Antibody side-chain swaps against a clostridial acyl carrier protein

The target was an acyl carrier protein from Clostridia: MSCADKVKELIAKQLNKPVADITEEKDVKVDLGADSLDVVDMIMSFEDEFGISVPDEEAVNIKTVGDIIKLIDEKASK

The starting antibody Fv, with its heavy (HC) and light (LC) chains each numbered sequentially, was: VH: EVQLQQSGPELVKPGASVKISCKASGYTFTLVIINWVKQSHGKSLEWIGDILVVLDMTSYNQKFKARATLTVDKSSSTAYMELRSLTSEDSAVYYCVKVINFHNGKPSENVWGTGTTVTVSS VL: DIVMTQSPASLAVSLGQRATISCRASKSVIRNGNDYLHWYQQKPGQPPKLLIYLASNLYSGVPVRFSGSGSGTDFTLNIHPVEEEDVATYYCQHVASSATTFGSGTKLEIK

Predicted complex (target, then binder):
Amino acid sequence: MSCADKVKELIAKQLNKPVADITEEKDVKVDLGADSLDVVDMIMSFEDEFGISVPDEEAVNIKTVGDIIKLIDEKASK
Amino acid sequence: EVQLQQSGPELVKPGASVKISCKASGYTFTLVIINWVKQSHGKSLEWIGDILVVLDMTSYNQKFKARATLTVDKSSSTAYMELRSLTSEDSAVYYCVKVINFHNGKPSENVWGTGTTVTVSS
Amino acid sequence: DIVMTQSPASLAVSLGQRATISCRASKSVIRNGNDYLHWYQQKPGQPPKLLIYLASNLYSGVPVRFSGSGSGTDFTLNIHPVEEEDVATYYCQHVASSATTFGSGTKLEIK
């Protein structure tokens, strides 16, 4: 399973949505309806699943599913 | 260890605005969610809104959305709530709250601010 | 919006006995496999203090005589044995949706 596919599964699980609705252009708040707790929980899920740390300086840039995938790809390849 | 110190009591006239501060002490302020809660006459608790500090991401109770603005100043670790067009119905104690969140099944610390009493006089 | 109905509004219990407080949600508060329902204690002149998180988990520093149970829409806070220091108002809160709401509170007194 690709990094992108796994990220989409985690988001779908957190937001209780079909994984097919989780596409890269979607904004996690505006399009997918994530609240603040969802975002914090998702970041922690990504840290756990991928064995990474997301510092505050990088978290500030998260808006879309694509932003998350890019961040995770960059962290996981290291 | 973490404390939320709120600004002092406010006595204001109807139609005015109030801006309440909530200063965090003890550490990093960014992956923190601050709730604002109204408590009228020591009875009911009512959620006004929240802000995820790292993203400046706000959500509001529809009842307050037109009159409330939540902001943060990360450099001073201070959250603010501005409430506009005050009426006597807004006389209450207002709390800022660091909400609980979870990591590996472990809860973060839940912290309530000291409270700010707002009195709207006619 | 999820409406929280809390009962009773007030409760008088003898020292050493059991206090039982109910909270009912108009919709399920299950979110990501957990019941997003919290219980708070508030004494006069103080902010609320968290007792129970996610329906049944005891928050750090809270005495074991407090316990929470229930799932989905129906929840219970139990205090056994009731002690003098437990005189307070108790609130439930759901955090299952963006618009979190609190119950109306239950005032506990010693008989």

All structures and outcomes here come from computational predictions of the interface, not from measurements.

The first step, LC R31D, was predicted to impair binding. LC Arg31 had formed salt bridges with the target's Asp35 and Asp38 and rested against its Leu37. The aspartate kept no stable contact, and LC Tyr36 also lost Leu37. A short, negative side chain was probably a poor match for this acidic patch.

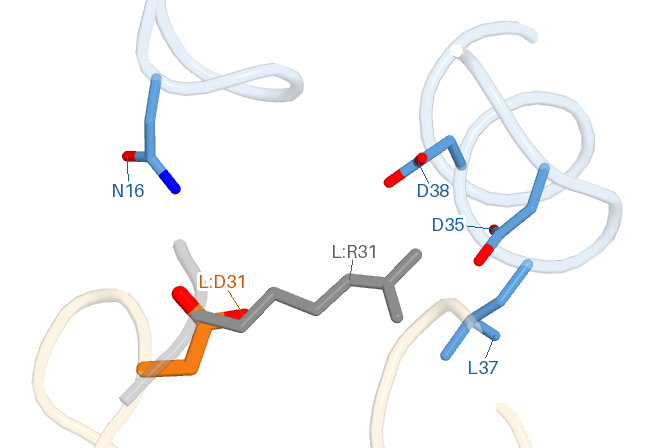
LC R31D near target Asp35, Leu37 and Asp38, with the old side chain in gray, the new one in orange and target residues in blue. Each close-up shows one of several predicted models, with close polar atoms joined by dashes; the text goes by what most predictions agree on, which may be fewer bonds.

HC T30S was predicted to be tolerated, with no real gain, so the baseline stayed. Serine kept the hydrogen bond that threonine had made to target Asp56, suggesting that the methyl group added little.

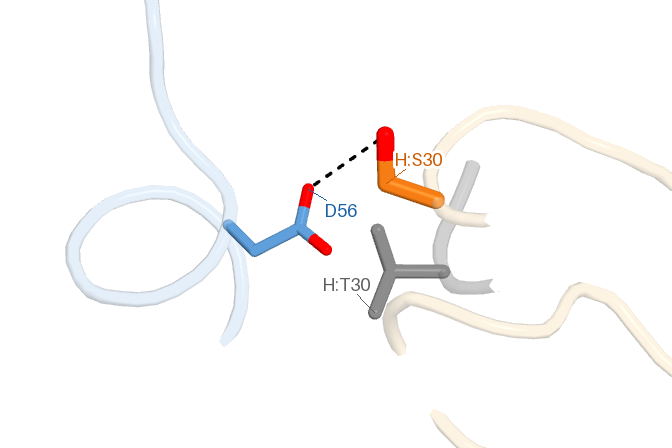
HC T30S beside target Asp56.

Pairing the same swap with another, as HC T30S/H103R, was predicted to leave binding about unchanged. HC Arg103 lay against target Met44, as the histidine had, and added salt bridges to Glu47 and Asp48, while HC Ser30 only grazed target Asp56. The new charge pairs brought no net benefit, perhaps because they had to compete with water.

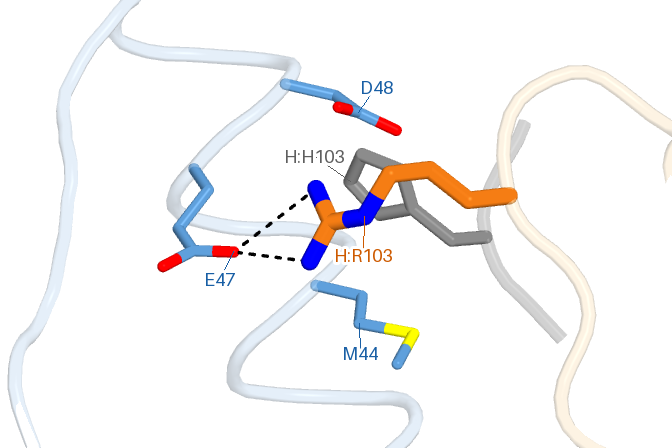
HC H103R with target Met44, Glu47 and Asp48.

HC L52N was predicted to be severely damaging. The leucine had sat against target Ser36, Val39 and Val40, and with asparagine the complex could not be modelled reliably. There were no trustworthy new contacts to inspect, but a polar amide would be expected to suit two valines poorly.

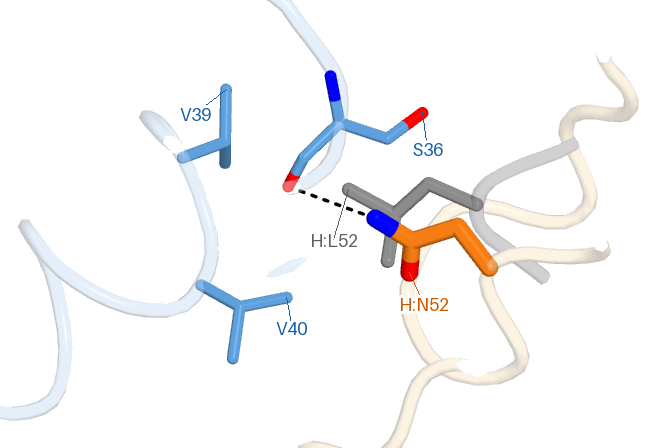
HC L52N with target Ser36, Val39 and Val40.

Next, HC F102I was predicted to improve binding, and it became the baseline. The phenylalanine had only brushed target Asp41 and Met44, and the isoleucine only brushed Asp41. Such faint contacts did not explain the gain.

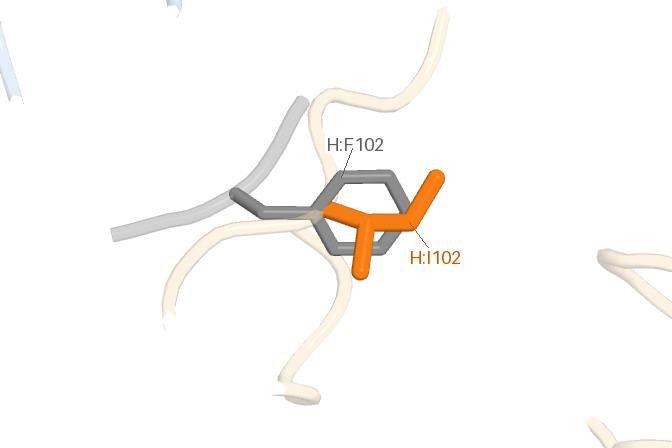
HC F102I, with no target residue close enough to be drawn.

LC V95A was predicted to be advantageous and was carried forward too. Both side chains made only marginal contact with target Leu37, but their surroundings changed. The backbone of HC Leu31 gained a hydrogen bond to target Asp56, HC Val54 packed against target Val60, and LC Arg31 bonded to the backbone of target Leu37. In exchange, HC Asp50 lost its bond to target Ser36, HC Asn101 eased off target Val40, and LC Arg31 lost its salt bridge to target Asp35. The smaller residue may have let the loops settle differently.

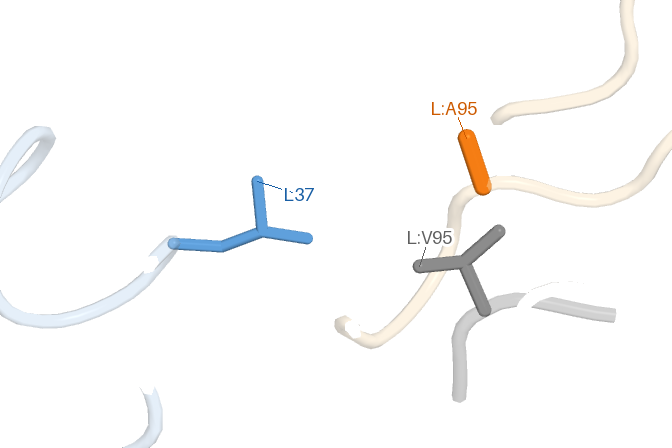
LC V95A beside target Leu37.

The double swap HC V54F/N101Y was predicted to impair binding. HC Val54 had fitted against target Asp56, Ala59 and Val60, whereas phenylalanine touched Ile43 and Asp56 and gave up the other two. HC Tyr101 packed on target Val40 and Met44, where asparagine had hardly reached Val40. Losing the small hydrophobic patch may have outweighed that gain, though neither swap was tested alone.

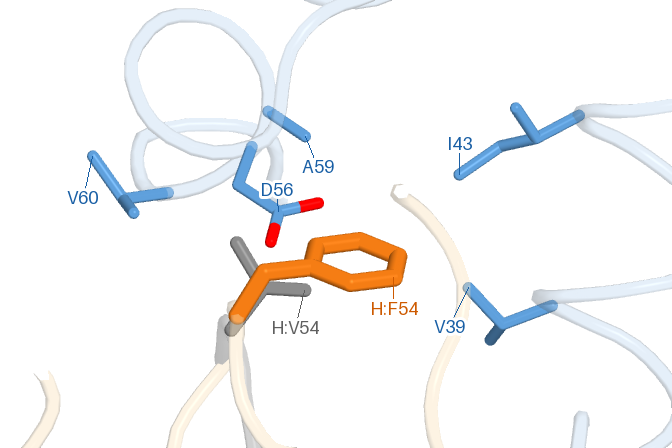
HC V54F with target Ile43, Asp56, Ala59 and Val60.

For HC F29W/L52M, the prediction was again weaker binding. HC Trp29 made a backbone hydrogen bond to target Asp56, which phenylalanine had scarcely touched, and HC Met52 reached both target Val39 and Val40, where leucine in this baseline had packed only on Val39. HC Thr30 also gained bonds to that aspartate. However, the backbone bonds from HC Leu31 to target Asp56 and from LC Ser98 to target Asp35 disappeared. Those losses may have mattered, but the cost could not be assigned to either swap.

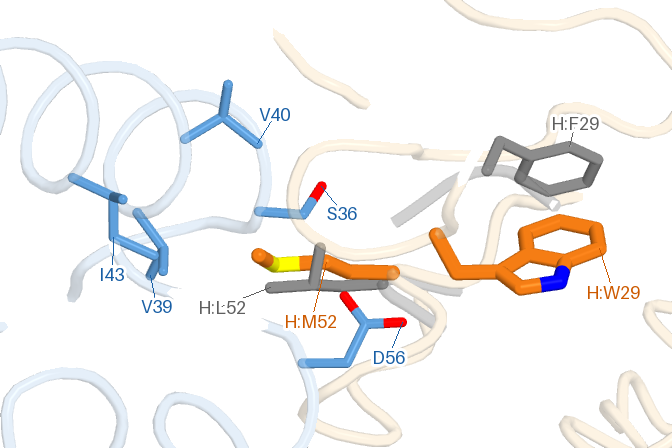
HC F29W/L52M with target Val39, Val40 and Asp56.

HC I102Y was predicted to be damaging. Either residue only skimmed target Met44. HC Leu31 gained contact with target Val40, while LC Arg31 lost its bond to the backbone of target Leu37. Since isoleucine had beaten both phenylalanine and tyrosine, an aromatic ring here may have been awkward for the loop itself.

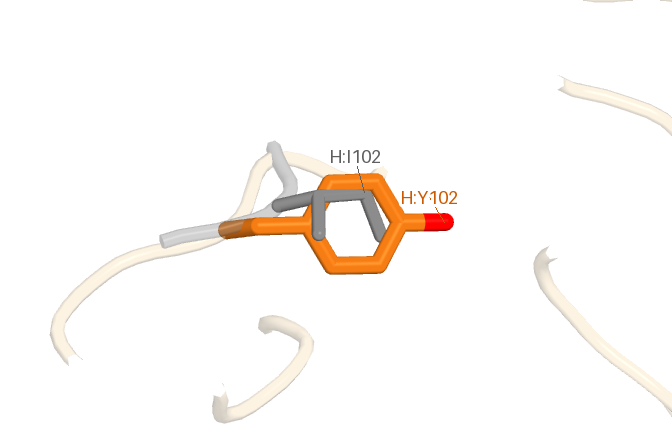
HC I102Y, with no target residue near enough to appear.

Binding was predicted to stay much the same with HC M57W, which was not kept. Tryptophan retained methionine's contacts with target Lys29, Asp35 and Val39 and added Val28. Meanwhile, hydrogen bonds from LC Arg31 to target Leu37 and from LC Ser98 to target Asp35 were lost, possibly cancelling the extra packing.

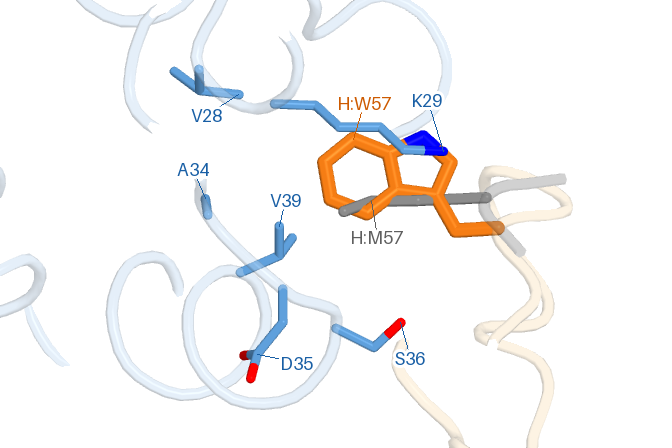
HC M57W with target Val28, Lys29, Asp35 and Val39.

Tried on this baseline, HC T30S was predicted to be neutral. Threonine's packing against target Asp56 gave way to a hydrogen bond from serine, apparently an even trade.

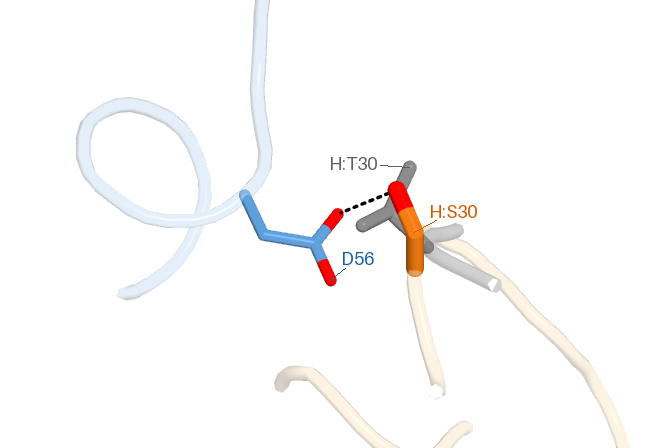
HC T30S next to target Asp56.

HC T30S/D50F was predicted to impair binding severely. HC Ser30 again bonded to target Asp56. HC Asp50 had lightly touched target Ser36, but phenylalanine packed against Leu37 and the binding pose shifted. HC Ile33 lost target Ser36 and Val40, and HC Leu31 lost its backbone bond to target Asp56. New contacts, including a salt bridge from HC Lys74 to that aspartate, did not compensate. Because T30S alone had been neutral, the bulky ring was the likely cause.

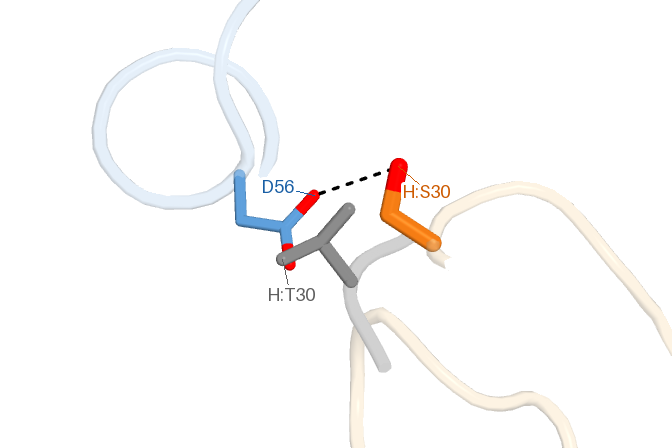
HC T30S with target Asp56.

HC V54R was predicted to be highly damaging. Arginine formed a salt bridge with target Asp56 but abandoned valine's contacts with Ala59 and Val60. Phenylalanine had lost the same two, which suggested that this spot needed a compact hydrophobic group more than a complementary charge.

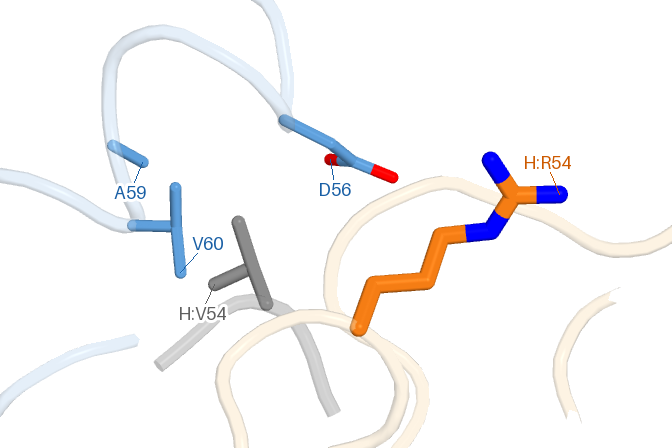
HC V54R with target Asp56, Ala59 and Val60.

HC V99A/N101I was predicted to improve binding and became the new baseline. HC Ala99 dropped valine's faint contact with target Leu37, while HC Ile101 packed against target Val40 and Met44, a nonpolar surface that asparagine had left largely unused. HC Asp50 regained its bond to target Ser36, and HC His103 lost packing on target Asp48. The isoleucine's fit was a plausible explanation, but tyrosine had reached the same residues in a losing pair, and the alanine may have contributed.

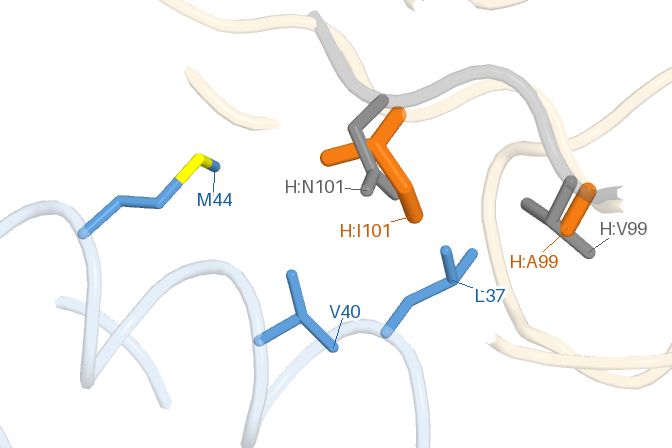
HC V99A/N101I with target Leu37, Val40 and Met44.

In this new setting, HC T30S was predicted to make no real difference and was left out. Threonine and serine both barely reached target Asp56, and HC His103's renewed packing on target Asp48 brought no clear benefit.

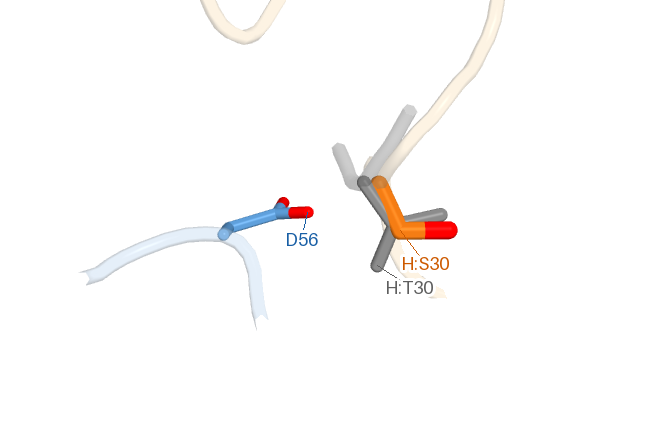
HC T30S near target Asp56.

Combining HC L55I with LC S97E was predicted to impair binding. HC Ile55 packed on target Val60 as leucine had, and LC Glu97, like serine, only grazed target Asp35 and Leu37. The contacts did not explain the loss. Repulsion from that aspartate or a poorer fit of the isoleucine were both possible.

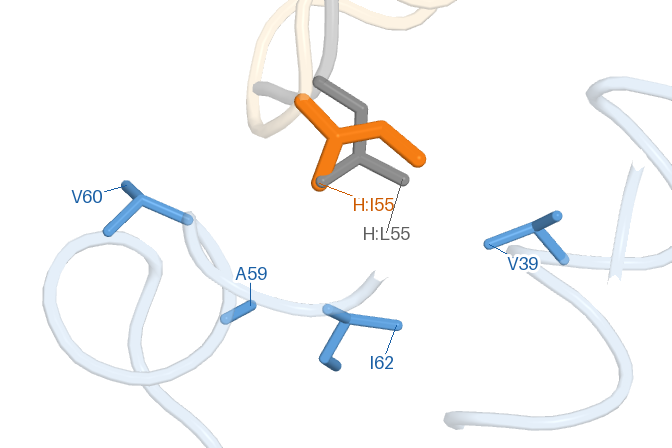
HC L55I with target Val39, Ala59, Val60 and Ile62.

The best design carried HC V99A/N101I/F102I and LC V95A, and was predicted to bind far better than the start, with a confidently modelled interface. Its sequence was: VH: EVQLQQSGPELVKPGASVKISCKASGYTFTLVIINWVKQSHGKSLEWIGDILVVLDMTSYNQKFKARATLTVDKSSSTAYMELRSLTSEDSAVYYCVKAIIIHNGKPSENVWGTGTTVTVSS VL: DIVMTQSPASLAVSLGQRATISCRASKSVIRNGNDYLHWYQQKPGQPPKLLIYLASNLYSGVPVRFSGSGSGTDFTLNIHPVEEEDVATYYCQHAASSATTFGSGTKLEIK

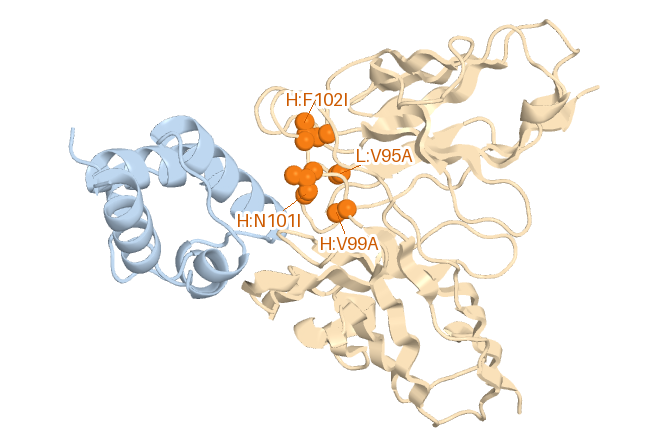
The whole final complex, with the target in pale blue, the binder in pale orange and the side chains that differ from the start as orange spheres.

For this target, the predictions favored aliphatic side chains over its hydrophobic surface. HC Ile33 covered target Ser36, Leu37 and Val40, HC Leu52 and Met57 met target Val39, and HC Leu31 met target Ile43. A compact HC Val54 covered target Ala59 and Val60 with help from HC Leu55, and HC Ile101 lay on target Val40 and Met44.

Polar partners accompanied that packing. The favored LC Arg31 ended up paired with target Asp38 and Asp41, and HC Asp50 bonded to target Ser36. The backbones of HC Leu31, HC Thr58 and LC Ser98 bonded to target Asp56, Lys29 and Asp35, respectively. At positions that hardly touched the target, the predictions preferred smaller residues: isoleucine at HC 102 and alanine at LC 95.

They argued against an acid at LC 31, a polar amide at HC 52, bulk at HC 50 or 54, and aromatics at HC 102. Extra salt bridges or contacts alone did not ensure better predicted binding, especially when existing packing or backbone bonds were lost.